The target is a DUF1877 family protein from Corynebacterium.

Target sequence: MKQKLCAEYLRISDEEAARLVEVAAPAATSDGGTAGLVNDGAEKIILQHFVDVPDEDALDIDTDWESLLRTLTGNPIDGQALGDPLAEAILGADRVCRKPLSAVIRADRVGDVHQTLASIDLDARITDNGSLIDEATATQRYRELLAFYEETKAARSAVLVAIS

Starting minibinder sequence: HLSDEEIIEIAKEMAKLPKSQADEALNILDEIEPEVKKKSPEVKNIYYEYRRKVQRQKIIYILEISIFGLPPN

Predicted structure:
């Protein structure tokens, strides 16, 4: 009945991730933001990234993100622990937008997320936590995500995650 | 009971729709996805390539609505 949501991952500069976090901090800008500036919303920054991103800087794991999240963490989406690098690998770390549900991983956290993701035994996680998608598909998505984080770490870049 | 050719044609036609219809396109793609998952890697790759194009249109449309308050074309 309800449409399935897809997860998209964009490699972006850490400067742009920092800018998104700053713009998305409403307590500091509750008076309506900067007068006259067109680019004061997180949504405008996110839109520009989706319009401009080169294919090599984007990963789309389609609708498989929720099953993979549960397999990796052992928890449903609403039971995720704050600061869990496995949950961050799927959902992002710092929330920057509600619609689409968007978060960033700052460049200085990408290494820890990658290392934690690389350290798991996926077959053991599938056995222990189950998988709502077949093992071959789960393995492929895990490898794609791992490669994306490895490349992002090497580029000293951040990640923008959007789920919609 | 969908053939490889039917899946590819449906996905291709959904990717041609304007972004204002991306949600409707994804609903149709969701309906056929169980059949697609039974197909060869070649057919699955083609379907998901078109599906990703529609998904990108959806996210751009969502953001444009939020920013401008009016549906773009």
């Amino acid at each position: 009945m309800k449409q399935k949501l897809c997860a998209e991952y964009l490699r972006i500069s850490d400067e742009e991730a920092a800018r998104l976090v700053e713009v998305a901090a409403p307590a500091a800008t509750s008076d309506g933001g900067t007068a006259g500036l067109v680019n004061d919303g997180a949504e405008k920054i996110i839109l520009q990234h989706f319009v401009d991103v080169p294919d090599e800087d984007a990963l789309d794991i389609d609708t498989d993100w929720e099953s993979l999240l549960r397999t990796l963490t052992g928890n449903p989406i609403d039971g995720q622990a704050l600061g869990d690098p496995l949950a961050e690998a799927i959902l992002g770390a710092d929330r920057v937008c509600r619609k689409p549900l968007s978060a960033v991983i700052r460049a200085d956290r990408v290494g820890d997320v990658h290392q934690t993701l690389a350290s798991i035994d996926l077959d053991a996680r599938i056995t222990d936590n189950g998988s709502l998608i077949d093992e071959a598909t789960a393995t492929q998505r895990y490898r794609e995500l791992l490669a994306f984080y490895e490349e992002t770490k090497a580029a000293r870049s951040a990640v923008l995650v959007a789920i919609s | 009971h969908l053939s490889d050719e039917e899946i590819i044609e449906i996905a291709k036609e959904m990717a041609k729709l304007p972004k204002s219809q991306a949600d409707e396109a994804l609903n149709i793609l969701d309906e056929i996805e169980p059949e697609v998952k039974k197909k060869s890697p070649e057919v699955k790759n083609i379907y998901y390539e078109y599906r990703r194009k529609v998904q990108r249109q959806k996210i751009i449309y969502i953001l444009e609505i939020s920013i401008f308050g009016l549906p773009p074309n």

All structures and effects on binding described here are a prediction model's best guesses, not measurements.

The first mutant changed the binder's arginine 51 to glutamine. This arginine, in helix 3, only grazed the target's Cys6 and Thr63. When the mutation was modeled, the complex was greatly destabilized. Gln51 just reached target Asp62, the binder shifted, and its hydrogen bonds to target Gln3 disappeared. The long, positive arginine may have helped orient the binder near the acidic Asp62.

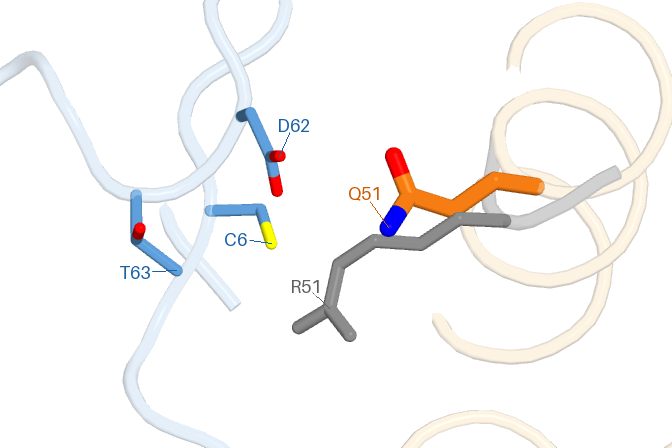
Arginine 51 (gray) to glutamine (orange), with the target's Cys6, Asp62 and Thr63 in blue. Only one of the repeated predictions is pictured each time, with dashes for its possible hydrogen bonds; the text goes by what most predictions agree on, which may be fewer bonds.

In helix 2, asparagine 27 to threonine replaced a side chain that hydrogen-bonded to target Gln3. Following this mutation, the binder was predicted to bind about as strongly as before. Thr27 made no lasting contact, suggesting that the hydrogen bond was worth little. The starting design remained the reference, the best design so far.

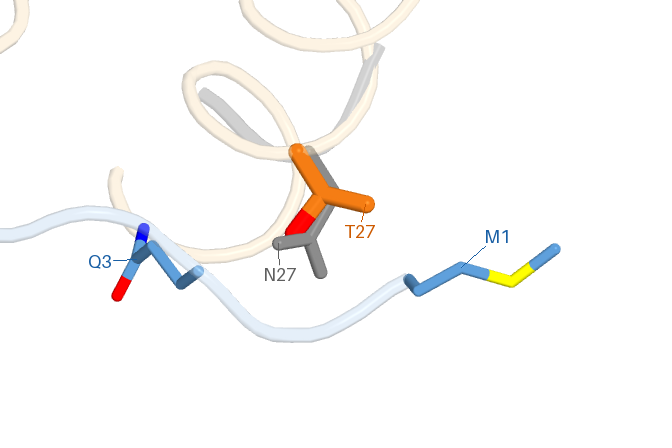
Asparagine 27 to threonine, beside target Met1 and Gln3.

Lysine 58 to leucine and isoleucine 59 to methionine came together in helix 3. The lysine had hydrogen-bonded to target Gln3 and the backbone of Ser164, while the isoleucine rested against Phe50 and Pro100. Swapped into the reference, the pair severely impaired predicted binding. Met59 kept its predecessor's partners and added target Ala162 and Ser164, but Leu58 only brushed Lys2. Lost hydrogen bonds or a poorer fit of the flexible methionine could be responsible.

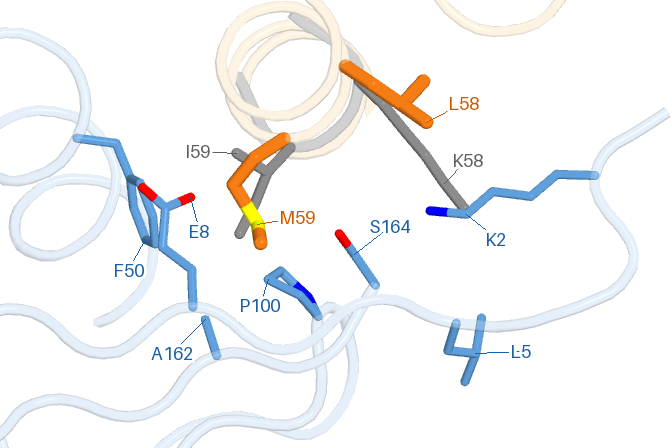
Lysine 58 to leucine and isoleucine 59 to methionine, with target Lys2, Phe50, Pro100 and Ser164.

Consider arginine 52 to glycine with arginine 56 to glutamate. Binder Arg52 had formed a salt bridge with target Asp62, and binder Arg56 had bridged to Glu8 while also gripping Phe50. The pair hurt predicted binding badly, and the model could not place the binder reliably. Removing the salt bridges, putting an acid near target Glu8 and loosening the helix with glycine could all have contributed.

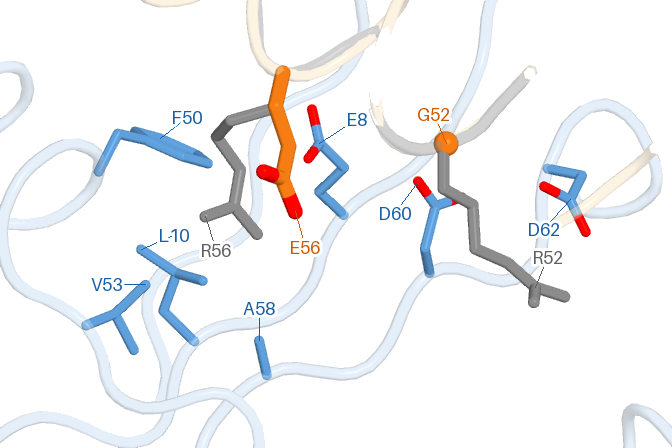
Arginine 52 to glycine and arginine 56 to glutamate, laid onto the reference pose near target Glu8, Phe50, Asp60 and Asp62.

Isoleucine 67 to glutamate altered a residue late in helix 3 that lay against target Glu43, Lys44 and Leu47. When it was modeled, the complex was strongly destabilized. Glu67 kept contact only with Lys44. A carboxylate probably suited neither the greasy Leu47 nor the negative Glu43.

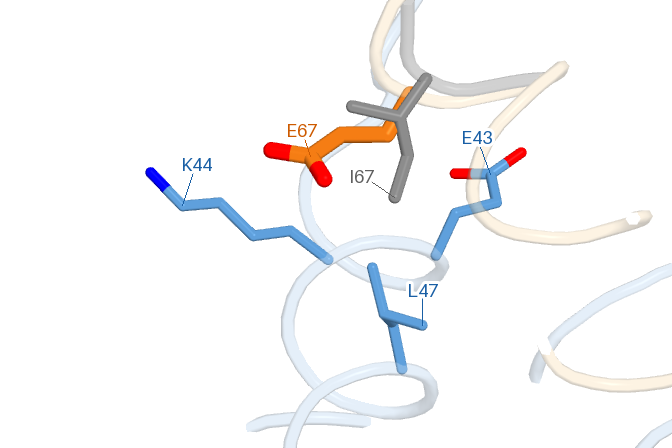
Isoleucine 67 to glutamate, with target Glu43, Lys44 and Leu47.

The next mutant combined isoleucine 67 to valine, at that same patch, with phenylalanine 68 to tyrosine, where there had been no consistent target contact. Following these mutations, the binder was predicted to bind more strongly, and it became the reference. Val67 stayed against target Glu43 and Lys44, Tyr68 skimmed Lys44 and Leu47, and the binder's Ser66 now met Glu43. The end of the helix may have settled more comfortably, though neither mutation can be credited alone.

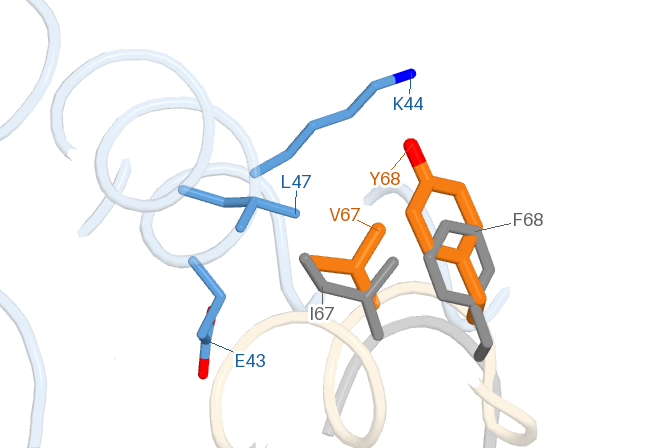
Isoleucine 67 to valine and phenylalanine 68 to tyrosine, with target Glu43, Lys44 and Leu47.

Asparagine 27 to tyrosine was paired with isoleucine 60 to phenylalanine. The asparagine had bonded to target Gln3, and the isoleucine had nestled among Leu47, Phe50 and Val51. Introduced into the reference, the pair sharply impaired computed binding. No dependable arrangement of the complex emerged. One possibility is that a rigid ring at position 60 was too bulky for that hydrophobic patch.

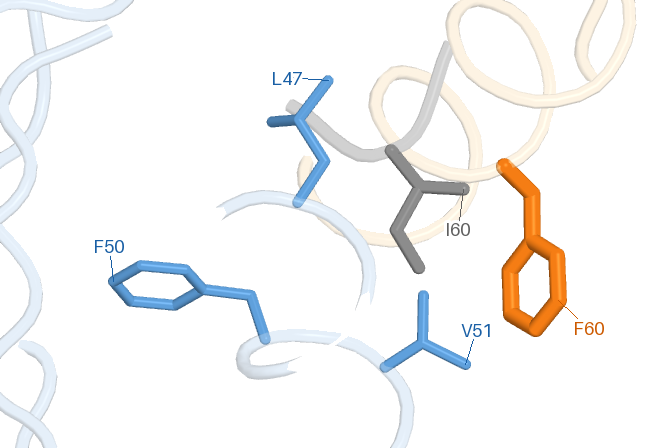
Isoleucine 60 to phenylalanine, with target Leu47, Phe50 and Val51.

Now take aspartate 23 to glutamate, in helix 2, where the aspartate had shared a backbone hydrogen bond with target Gln3. It helped predicted binding and was carried forward. Glu23 kept the negative charge but made only glancing contact with Gln3, so the contacts do not explain the gain. Glutamate's greater preference for helices may have played a part.

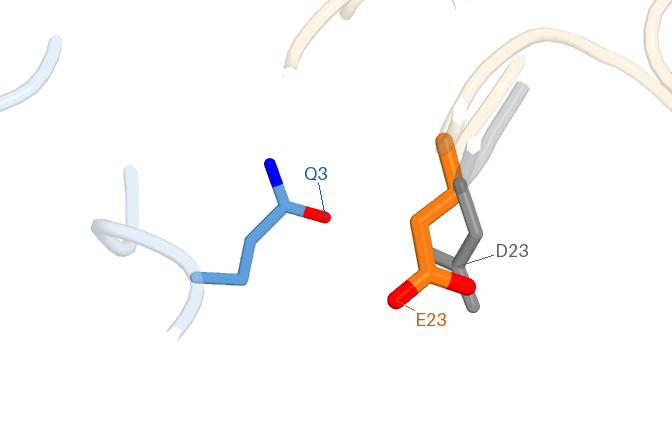
Aspartate 23 to glutamate, beside target Gln3.

Leucine 63 to lysine changed a helix 3 residue surrounded by target Glu43, Ile46, Leu47 and Pro100. In the model, the complex was heavily destabilized, with no well-defined position for the binder. Burying a charge in this mostly nonpolar pocket likely cost more than pairing with Glu43 could repay.

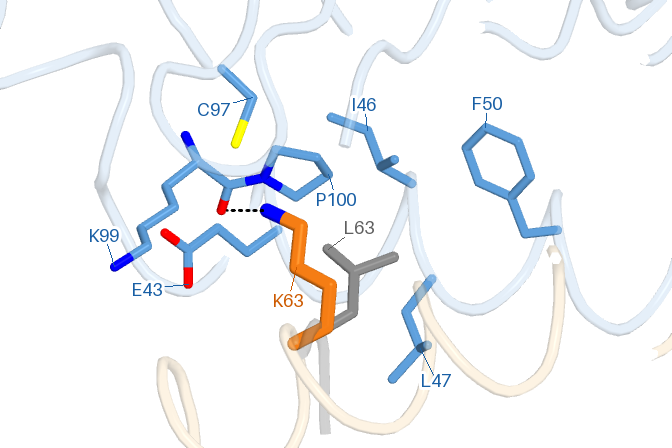
Leucine 63 to lysine, among target Glu43, Ile46, Leu47 and Pro100.

Leucine 26 to glutamate came with valine 67 to isoleucine. The leucine, in helix 2, had scarcely reached target Gln3, while the valine sat against Glu43 and Lys44. Following these mutations, predicted binding was far weaker. Ile67 regained target Leu47 and Glu26 grazed Lys4 and Cys6, but binder Asn27 lost its bond to Gln3 and binder Gln55 lost its hold on Glu8. A charge at position 26 may have disturbed how the helices sat, although the two mutations were not separated.

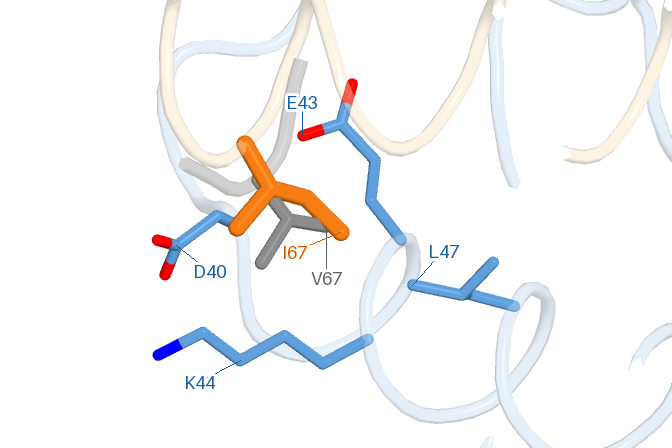
Valine 67 to isoleucine, with target Asp40, Glu43, Lys44 and Leu47.

Leucine 26 to alanine shortened that same side chain near target Gln3. Swapped into the reference, it greatly impaired modeled binding. Ala26 had no stable target contact, and binder Asn27 and Gln55 lost the same interactions as in the previous mutant. This shared pattern suggests that the leucine's hydrophobic bulk supported the interface indirectly, perhaps by bracing the binder's helices.

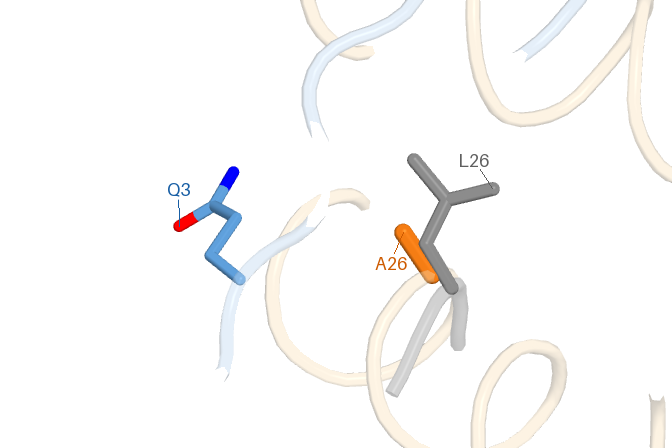
Leucine 26 to alanine, beside target Gln3.

Let's turn to isoleucine 59 to tryptophan, at the position resting on target Phe50 and Pro100. It did great harm to predicted binding, leaving no convincing docked structure. Tryptophan is hydrophobic too, but its double ring probably needed more room than the site offered.

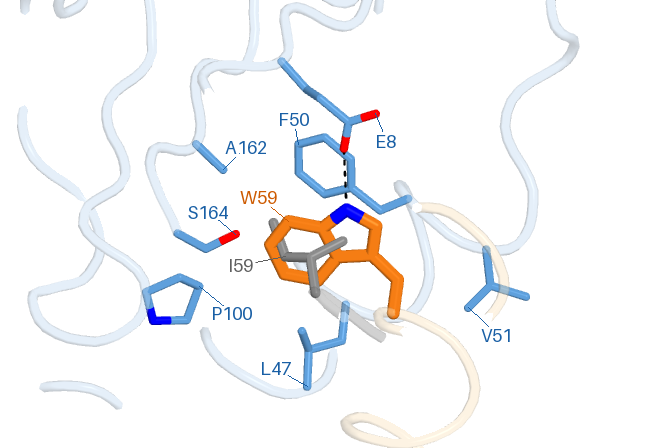
Isoleucine 59 to tryptophan, with target Phe50, Pro100, Ala162 and Ser164.

Asparagine 27 to tyrosine was then tried alone, again replacing a hydrogen-bond partner of target Gln3. When it was modeled, the complex was essentially unaffected, and the reference stood. Tyr27 leaned on target Met1 instead. That tolerance points to the binder's Phe60 as the likelier problem in the earlier double mutant.

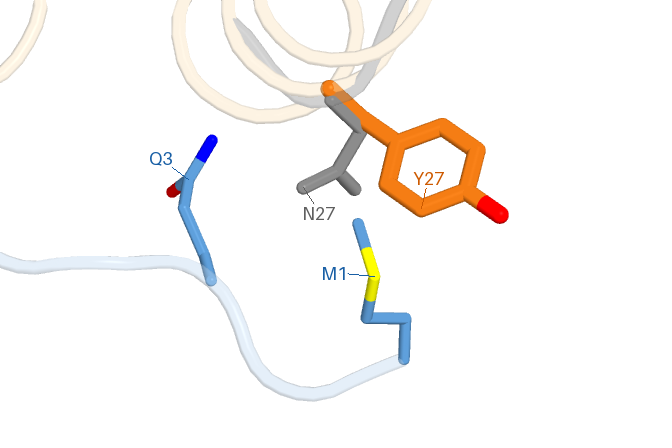
Asparagine 27 to tyrosine, beside target Met1 and Gln3.

Arginine 51 to glutamate was combined with serine 66 to alanine. The arginine had lightly contacted target Cys6, Asp62 and Thr63, and the serine had sat against Glu43. Following these mutations, the binder was expected to bind much more weakly, and its placement became uncertain. Repulsion between Glu51 and target Asp62 is a plausible cause, though the alanine's share is unknown.

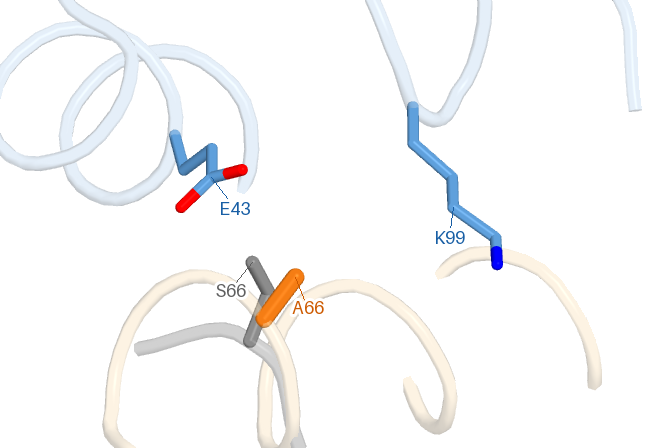
Serine 66 to alanine, laid onto the reference pose near target Glu43 and Lys99.

Leucine 63 to arginine revisited the pocket formed by target Glu43, Ile46, Leu47 and Pro100. Placed in the reference, it severely impaired predicted binding, and the model found no trustworthy fit. As with lysine, a long, charged side chain seemed a poor substitute for leucine among nonpolar neighbors.

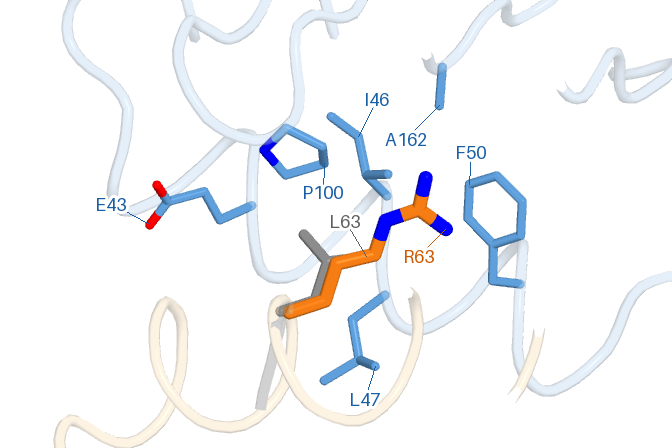
Leucine 63 to arginine, laid onto the reference pose among target Glu43, Ile46, Leu47 and Pro100.

Next, consider arginine 51 to tyrosine, at the position skirting target Cys6, Asp62 and Thr63. It hurt computed binding greatly, with no reliable binding mode. Neither an amide nor an aromatic ring had stood in for this arginine, suggesting that its charge and reach mattered more than its light contacts implied.

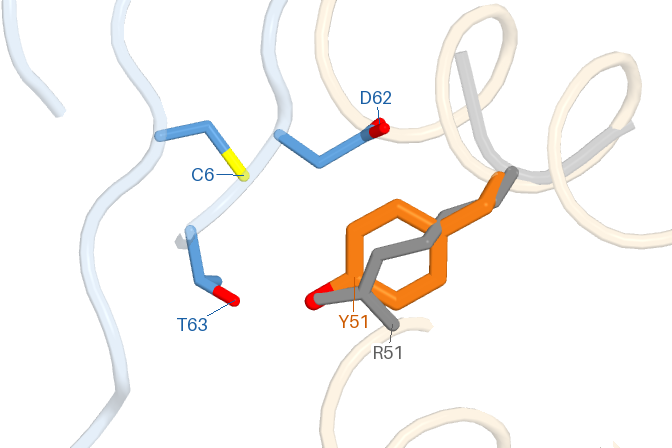
Arginine 51 to tyrosine, laid onto the reference pose near target Cys6, Asp62 and Thr63.

Asparagine 27 to alanine removed the amide that bonded to target Gln3. When this was modeled, the complex was about as stable as before, so the reference was kept. Ala27 merely brushed Gln3, another sign that the hydrogen bond was dispensable.

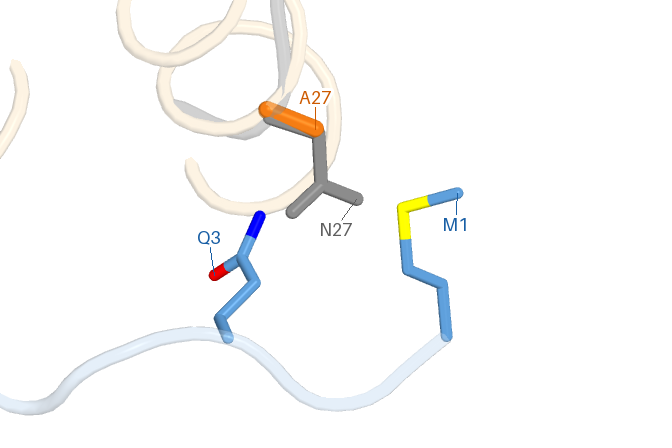
Asparagine 27 to alanine, beside target Met1 and Gln3.

Arginine 52 to lysine exchanged one positive residue for another. The arginine had lain against target Asp60, hydrogen-bonded to its backbone and formed a salt bridge with Asp62, while also sitting near the target's Arg141. Following the mutation, predicted binding was stronger, and this mutant became the reference. Lys52 kept only the packing against Asp60, and binder Arg51 settled against Asp62. Less repulsion from Arg141, together with that closer approach, may have outweighed the lost bonds.

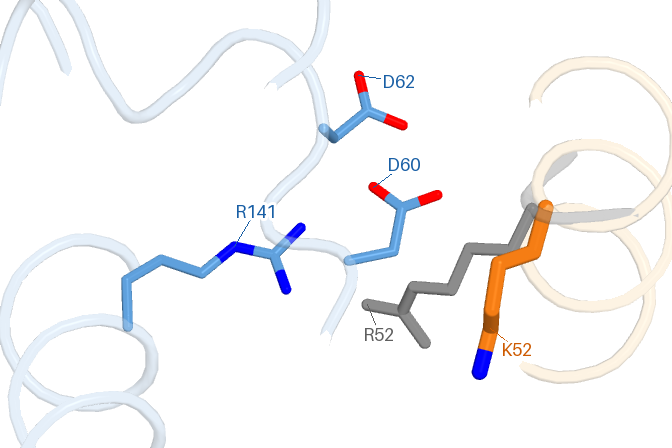
Arginine 52 to lysine, with target Asp60, Asp62 and Arg141.

Glutamate 64 to arginine reversed the charge of a helix 3 residue that lay along target Leu47. Swapped into the reference, it sharply impaired predicted binding, and the binder could not be positioned with confidence. The Leu47 contact alone does not explain this, though a positive charge may have been unwelcome near the target's Lys44.

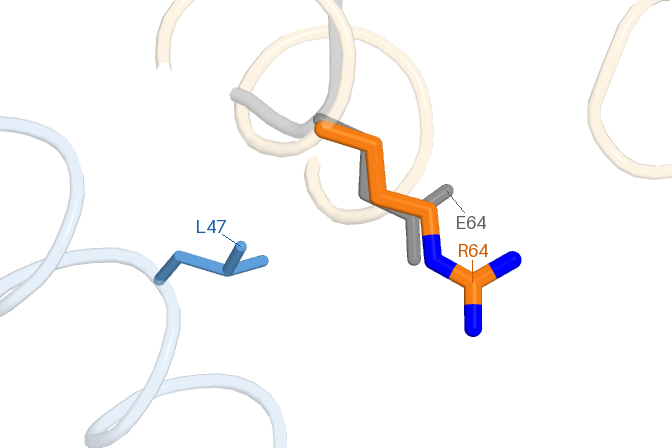
Glutamate 64 to arginine, laid onto the reference pose beside target Leu47.

The best design overall carried aspartate 23 to glutamate, arginine 52 to lysine, isoleucine 67 to valine and phenylalanine 68 to tyrosine. It was predicted to bind far better than the start, with a confidently modeled interface.

Final sequence: HLSDEEIIEIAKEMAKLPKSQAEEALNILDEIEPEVKKKSPEVKNIYYEYRKKVQRQKIIYILEISVYGLPPN

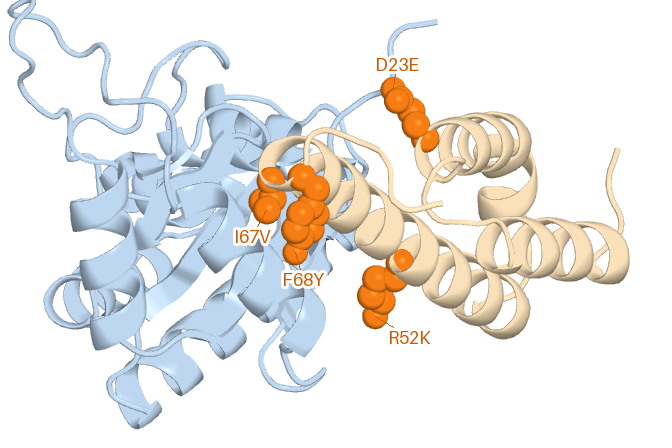
The final complex, with the target in pale blue, the binder in pale orange and the side chains that differ from the start as orange spheres.

Against this target, the predictions favor a binder whose third helix presents medium-sized aliphatic side chains. The binder's Ile59, Ile60 and Leu63 covered the target's Ile46, Leu47, Phe50, Val51 and Pro100, and Val67 with Tyr68 was the best combination tried at the helix's end. Beside this hydrophobic patch, the models favor positive residues facing the target's acids: Arg51 at Asp62, Arg56 at Glu8, and lysine rather than arginine at position 52, by Asp60. Binder Gln55 added hydrogen bonds to target Ser164, though it was never varied. In the binder's helix 2, leucine was preferred at 26 and glutamate at 23, while position 27 accepted small and large side chains alike.

The predictions argue against a positive charge at binder positions 63 or 64, an acid at 67, and large rings at 59 and probably 60. They also favor keeping Arg51 and Leu26, whose modest contacts with the target gave little warning of how costly their replacement would be.